A nanobody against Clostridium 6-carboxy-5,6,7,8-tetrahydropterin synthase

An aspartate on the surface of 6-carboxy-5,6,7,8-tetrahydropterin synthase from Clostridium is the landmark of this site, lying within reach of both CDR2 and CDR3 of the starting nanobody. The surface around it is mostly helical and mixes acidic, polar and nonpolar side chains. All structures and binding outcomes here come from prediction, not measurement.

Target sequence: MNTYYKFKFYINGRHSVTFGTNKSNIHPHTWEVVLIMKTKLDEEVNFTIFEKKLEEYFSNYEGKYLNELDEFIDINPTMENMGKILCEDIKALVDDEVLILKKIEISENPMRTYIIETI

Starting nanobody: QVQLQESGGGLVQAGGSLRLSCAASGSTSSFYSMGWYRQAPGKEREFVATIHLYGRTRYADSVKGRFTISRDNAKNTVYLQMNSLKPEDTAVYYCAVSGVNARPGEGGYDYWGQGTQVTVSS

Predicted structure:
Amino acid sequence: MNTYYKFKFYINGRHSVTFGTNKSNIHPHTWEVVLIMKTKLDEEVNFTIFEKKLEEYFSNYEGKYLNELDEFIDINPTMENMGKILCEDIKALVDDEVLILKKIEISENPMRTYIIETI
Amino acid sequence: QVQLQESGGGLVQAGGSLRLSCAASGSTSSFYSMGWYRQAPGKEREFVATIHLYGRTRYADSVKGRFTISRDNAKNTVYLQMNSLKPEDTAVYYCAVSGVNARPGEGGYDYWGQGTQVTVSS
Repeated sequence: MNTYYKFKFYINGRHSVTFGTNKSNIHPHTWEVVLIMKTKLDEEVNFTIFEKKLEEYFSNYEGKYLNELDEFIDINPTMENMGKILCEDIKALVDDEVLILKKIEISENPMRTYIIETI
Repeated sequence: QVQLQESGGGLVQAGGSLRLSCAASGSTSSFYSMGWYRQAPGKEREFVATIHLYGRTRYADSVKGRFTISRDNAKNTVYLQMNSLKPEDTAVYYCAVSGVNARPGEGGYDYWGQGTQVTVSS
């Protein structure tokens, strides 16, 4: 039996994305971010501390115009590129022993979700 | 109140190396963004490097491959290893930190150090 924890967060922000030579207008989104995590064998999780750490991390994107943030100066702030950046950061955030990030899902509307499985 | 203390500047010959440090005190939380900027006489302050809380980095094109930014979150300290120094690297180097995801430039950072002089002789 394999067991997992699911954590769900929301980011409210704005972005503009470029397709070839065309740049979209600045427009808002609420991105839903789902994290699927596994505990290490026989380890206890302090969920209150861990959840606060994630909330503080996500607050760094809340209410922002993503295109002006450092990581998006040279990277188109698409849902997919956001997901890749969040995946890298959250893997490092949880590297402290108890949880392992197995999957991240990000969506900007209910019809389409981008999924990254970690190796 | 957050205070930044820079160290490691000085005079070095072209091709040499220096390592800058900037320790932040007065905060119980790690900073989301930590970075280095520099200003040569008569020029605008320019971006050098940034490192985010969990290790992502970005560098100015002029220093890629020669400079390495790193951080020690337990010490609230950011470092800049500068190798293969050139006379055009001569500037006052400033560390900057932000509790939030900063945008580039002076307006994107909450706190700035006083600067440390780096001089590269030919």

Residues are numbered sequentially along each chain, not by an antibody scheme. Mutations are always in the binder, and each variant is compared with the parent sequence, meaning the best design up to that point.

Asn101→Pro/Arg103→Tyr changes CDR3, where Asn101 touches target Asn60 and Leu69 and hydrogen bonds to Asn60 and Glu71, and Arg103 forms a salt bridge with target Glu68. The variant is predicted to lose affinity. Both replacements stay against the target, but those polar bonds are gone. Proline has no backbone NH or polar side chain and tyrosine has no charge, so either could be responsible.

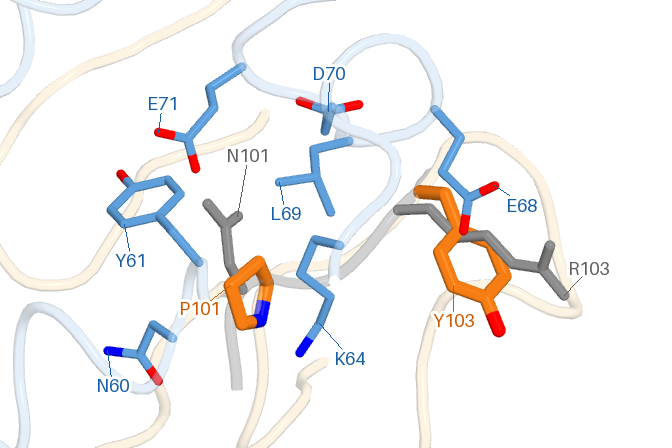
Asn101→Pro/Arg103→Tyr near target Asn60, Glu68, Leu69 and Glu71, with old side chains in gray, new ones in orange and target residues in blue. Only one of the repeated predictions is pictured each time, with dashes for its possible hydrogen bonds; the text follows the consensus of the predictions, so the two can differ.

Tyr54→Thr replaces a CDR2 ring that lies against target Tyr57, Asp89, Ala92 and Leu93. Introducing it sharply lowers predicted binding. Threonine hydrogen bonds to Asp89 but reaches none of the others, and binder Arg56 loses its salt bridge to target Glu71. The new bond probably cannot repay the lost cover over a largely nonpolar patch.

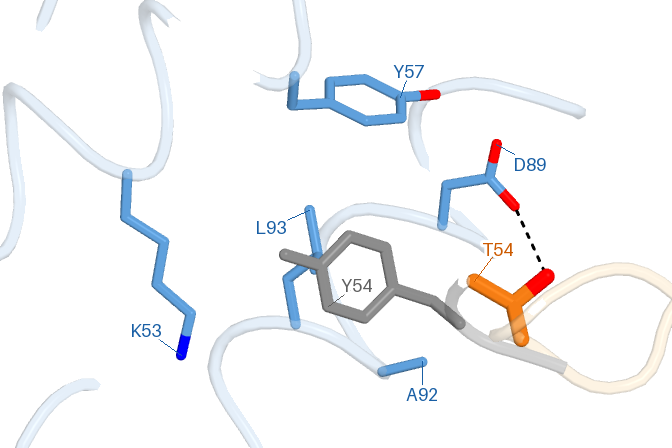
Tyr54→Thr beside target Tyr57, Asp89, Ala92 and Leu93.

Arg58→Asn alters a CDR2 residue that holds target Asp70 through a salt bridge and a hydrogen bond to its backbone. The modelled complex seems much more loosely bound. Asparagine rests against target Glu71 instead, and binder Ala102 loses its backbone bond to Asp70. Binder Tyr109 picks up Asp70, apparently without making up the loss in this pose.

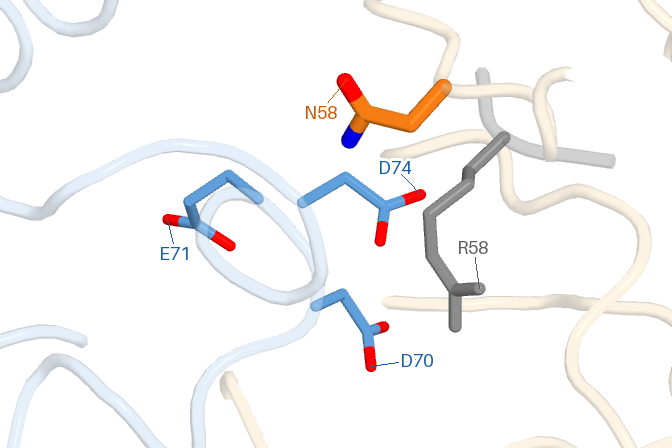
Arg58→Asn with target Asp70, Glu71 and Asp74.

In Arg56→Asp/Val100→Leu, the original arginine lies along target Ile85 and Glu88 and forms salt bridges with Glu71 and Asp89, while the valine only grazes target Asn60. The variant is expected to lose a great deal of affinity. It cannot be placed reliably on the target, so its contacts are unknown. Repulsion between aspartate and the acidic cluster is the likeliest cause, though the leucine is not tested separately.

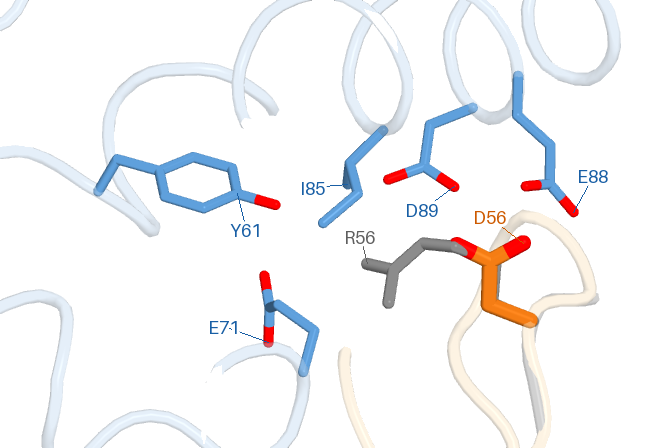
Arg56→Asp, laid onto the parent's pose, among target Glu71, Ile85, Glu88 and Asp89.

Asn101→Tyr changes only the asparagine that links target Asn60, Leu69 and Glu71. Introducing it lowers predicted binding. The ring merely brushes target Ser59 and Lys64, and further along CDR3, Ala102 and Pro104 lose contacts with target Asp70 and Ile73. Tyrosine seems to fit the asparagine's place poorly and to unsettle the loop.

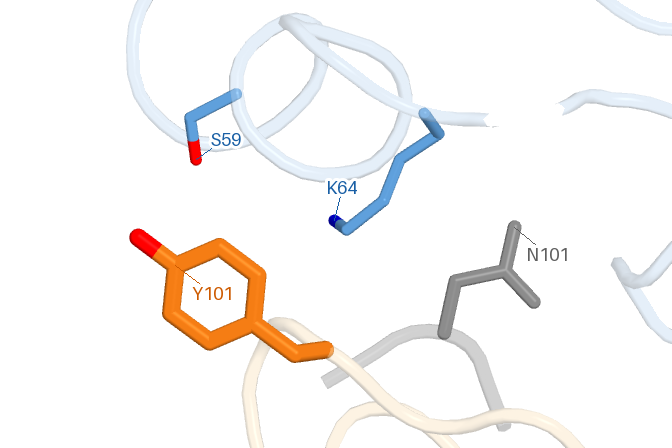
Asn101→Tyr near target Ser59 and Lys64, with the parent laid onto the variant's pose.

His52→Tyr/Val100→Lys replaces a CDR2 histidine resting on target Asp70 and the CDR3 valine at the edge of target Asn60. With these mutations, the modelled complex seems more tightly bound, and this becomes the parent sequence. Tyr52 hydrogen bonds to Asp70 and reaches target Glu71, while Lys100 only skims target Ser59 and Asn60. Binder Tyr32 gains a hydrogen bond to Glu71, and Arg58 a salt bridge to target Asp74. The longer ring and added positive charge both plausibly suit this acidic surface.

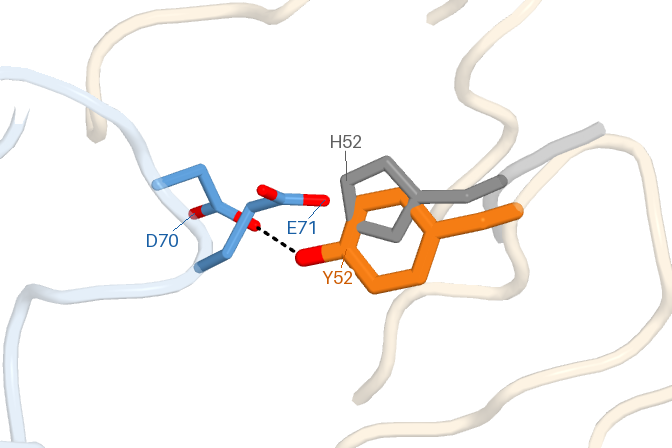
His52→Tyr beside target Asp70 and Glu71.

Tyr52→His/Lys100→Thr takes away the tyrosine spanning target Asp70 and Glu71 and the lysine near target Ser59 and Asn60. The variant is predicted to lose affinity. Histidine hydrogen bonds to Asp70 but falls short of Glu71, threonine hardly meets Asn60, and binder Arg58 lets go of target Asp74. This supports the Tyr52 and Lys100 pair without showing which matters more.

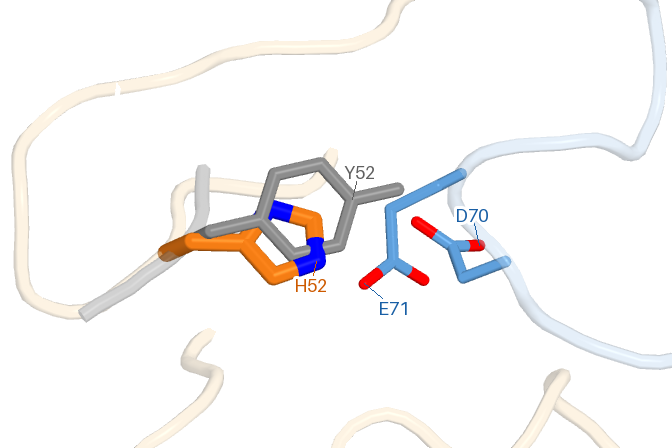
Tyr52→His beside target Asp70 and Glu71.

Tyr32→Val shortens a CDR1 residue that touches target Asn60 and hydrogen bonds to Tyr61 and Glu71. Introducing it lowers predicted binding. Valine keeps only a faint contact with Asn60, and binder Tyr54, Asn101 and Ala102 each lose some contact too. The ring may help seat the neighbouring loops in this pose.

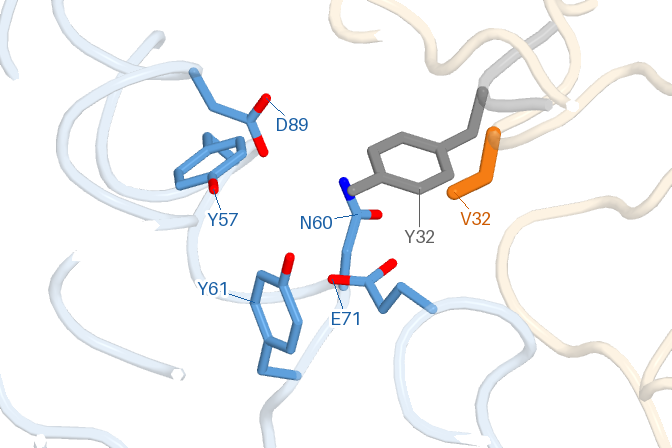
Tyr32→Val with target Tyr57, Asn60, Tyr61 and Glu71.

Asn101→Arg/Arg103→Ile changes an asparagine that here touches target Leu69 and bonds to the Asn60 backbone, and an arginine resting on target Glu68. The modelled complex seems more loosely bound. Yet Arg101 forms a salt bridge with target Glu71 and a hydrogen bond with Tyr61, and Ile103 still meets Glu68. The bond to Asn60 is lost, but the contacts do not clearly explain the result.

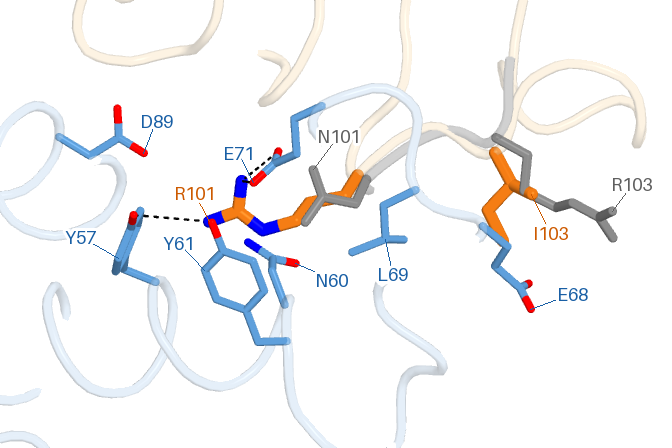
Asn101→Arg/Arg103→Ile near target Asn60, Tyr61, Glu68 and Glu71.

Arg103→Asn changes just the arginine lying against target Glu68. The variant is expected to keep about the affinity of the parent sequence and is not carried forward. Asparagine makes only glancing contact with target Lys64 and Glu68, and nearby contacts shuffle. The arginine side chain therefore appears to contribute little.

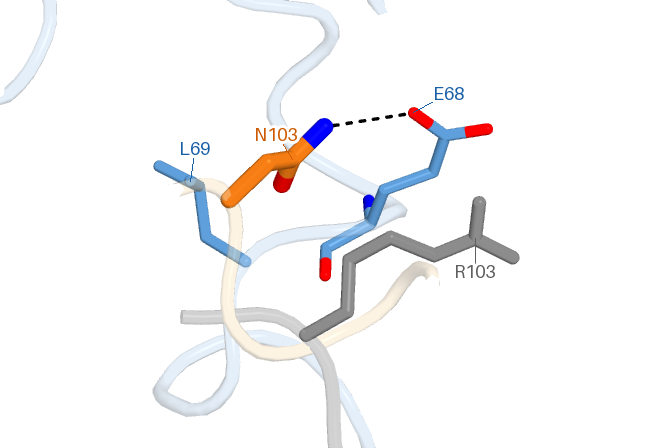
Arg103→Asn near target Glu68 and Leu69, with the parent laid onto the variant's pose.

Tyr32→Gly/Arg58→Ala removes the ring that meets target Asn60, Tyr61 and Glu71 and the arginine that pairs with target Asp70 and Asp74. Introducing both leaves predicted binding roughly intact, and the parent sequence stays. Gly32 has no stable contact and Ala58 touches Glu71, but the nanobody shifts so that its framework residues Tyr37 and Phe47 meet Asp70. This different seating may explain why the pair is tolerated when valine at 32 and asparagine at 58 each cost predicted affinity.

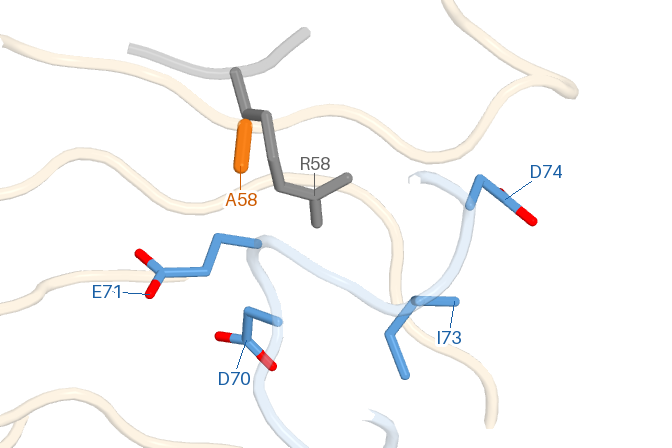
Arg58→Ala with target Asp70, Glu71, Ile73 and Asp74.

Pro104→Ala replaces a CDR3 proline lying against target Asp70 and Ile73. The modelled complex seems more tightly bound, and the mutation joins the parent sequence. Alanine keeps the Ile73 contact and adds a backbone-to-backbone hydrogen bond with target Glu68. Unlike proline, it has a backbone NH to donate, which probably accounts for the gain.

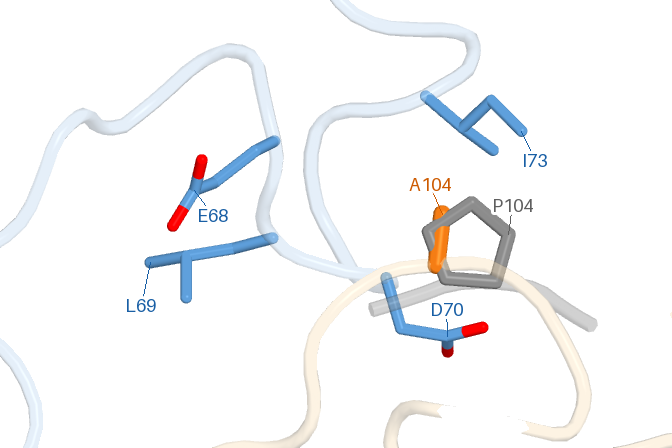
Pro104→Ala beside target Glu68, Asp70 and Ile73.

Asn101→Pro/Arg103→Tyr returns on this parent, where Asn101 bonds to target Asn60 and Glu71 and Arg103 touches target Glu68. The variant is predicted to lose much of its affinity. Pro101 lies against target Tyr57, Asn60 and Tyr61, while Tyr103 spreads over Lys64, Glu68 and Leu69 and bonds to the Tyr65 backbone. The wider contact apparently cannot replace the asparagine's hydrogen bonds, although neither mutation is isolated.

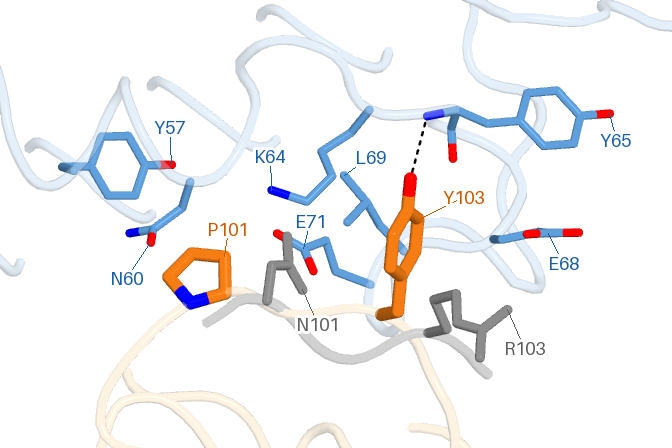
Asn101→Pro/Arg103→Tyr near target Tyr57, Asn60, Lys64, Tyr65 and Glu68.

In Tyr54→Trp/Tyr109→Arg, the first tyrosine covers target Lys53, Tyr57, Ala92 and Leu93, and the second, in CDR3, scarcely reaches target Asp70. Introducing the pair greatly lowers predicted binding. No dependable pose emerges. Tryptophan may be too bulky for the patch, but the arginine could also be at fault.

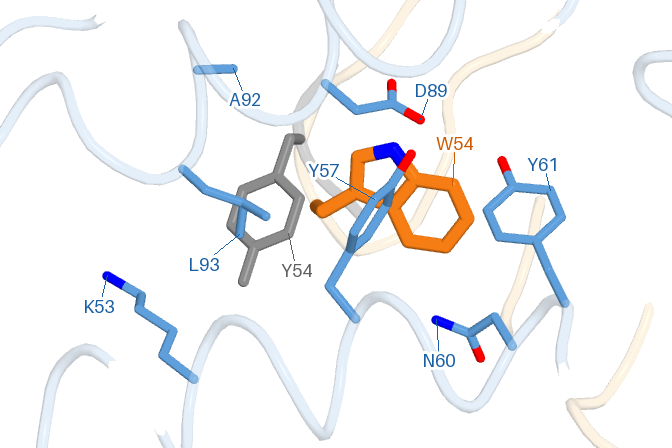
Tyr54→Trp with target Lys53, Tyr57, Ala92 and Leu93.

Tyr54→Ile puts a branched aliphatic side chain in place of the same ring over target Lys53, Tyr57, Ala92 and Leu93. The modelled complex seems far more loosely bound. Isoleucine still reaches Tyr57, Ala92 and Leu93 and also touches target Asp89, so the contacts alone do not explain so large a drop. Together with the threonine result, it suggests that the flat shape of tyrosine matters beyond simple hydrophobicity.

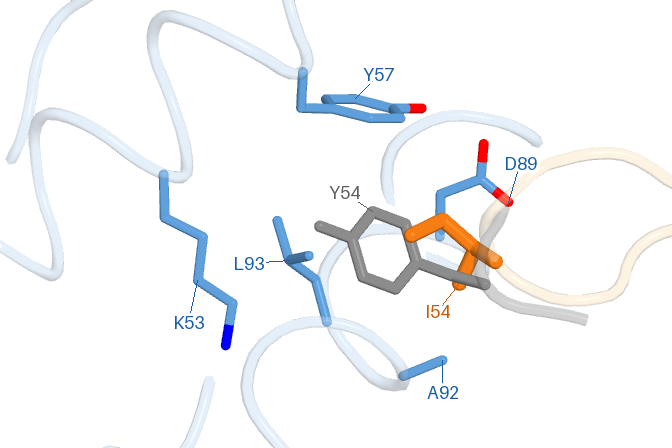
Tyr54→Ile beside target Tyr57, Asp89, Ala92 and Leu93.

Tyr32→Phe/Gly99→Lys changes a tyrosine that lies against target Tyr57 and Asn60 and bonds to Tyr61 and Glu71, along with a CDR3 glycine at the fringe of Asn60. The variant is predicted to gain affinity and becomes the parent sequence. Phenylalanine keeps the ring contacts without the hydrogen bonds, Lys99 only grazes Asn60, and binder Tyr54 and Arg56 gain contact with target Asp89. The hydroxyl appears dispensable and extra positive charge may help, but neither mutation can be credited alone.

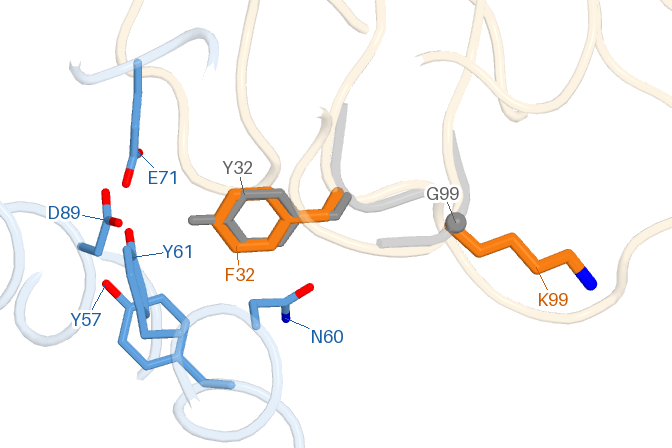
Tyr32→Phe/Gly99→Lys near target Tyr57, Asn60, Tyr61 and Glu71.

Asn101→Val swaps the amide that touches target Asn60 and Leu69 and bonds to Glu71 for a nonpolar group of similar size. Introducing it lowers predicted binding. Valine keeps the backbone bond to Asn60 and adds contact with target Tyr61, but cannot bond to Glu71, and binder Thr50 loses target Asp70. The position seems to need a compact polar side chain.

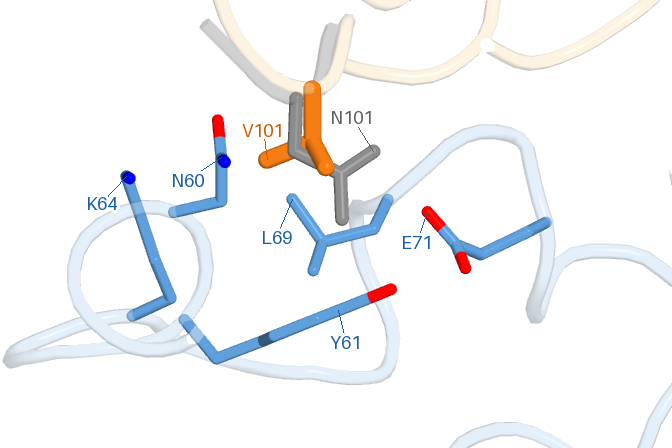
Asn101→Val with target Asn60, Tyr61, Leu69 and Glu71.

The best design overall carries Tyr32→Phe/His52→Tyr/Gly99→Lys/Val100→Lys/Pro104→Ala. It is predicted to bind far better than the starting nanobody, with a confidently modelled interface.

Final nanobody: QVQLQESGGGLVQAGGSLRLSCAASGSTSSFFSMGWYRQAPGKEREFVATIYLYGRTRYADSVKGRFTISRDNAKNTVYLQMNSLKPEDTAVYYCAVSKKNARAGEGGYDYWGQGTQVTVSS

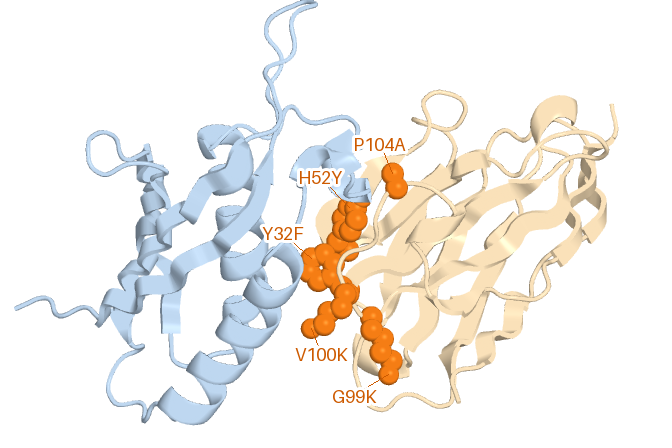
The final complex, with the target in pale blue, the binder in pale orange and side chains that differ from the start as orange spheres.

The predictions favor a binder that meets this target's acidic residues with hydrogen bond donors and positive charge. In the final model, target Asp70 is held by binder Thr50, Tyr52, Arg58 and the Ala102 backbone. Binder Arg56 bridges target Glu71 and Asp89, Arg58 also reaches target Asp74, and Lys100 pairs with target Glu56. Tyrosine is preferred at binder position 54, over target Tyr57, Ala92 and Leu93, and an aromatic ring at 32, against target Tyr57 and Asn60. In CDR3, the models favor asparagine at 101 to link target Asn60 and Glu71, and alanine at 104 for its backbone bond to target Glu68. Position 103 tolerates asparagine as well as arginine.

The predictions argue against replacing binder Tyr54 or Asn101, even with residues that seem to make ample contact, and probably against an acidic residue at 56. Shortening the side chain at 32 or 58 is also disfavored in this pose, and the only variant that tolerates it sits differently on the target.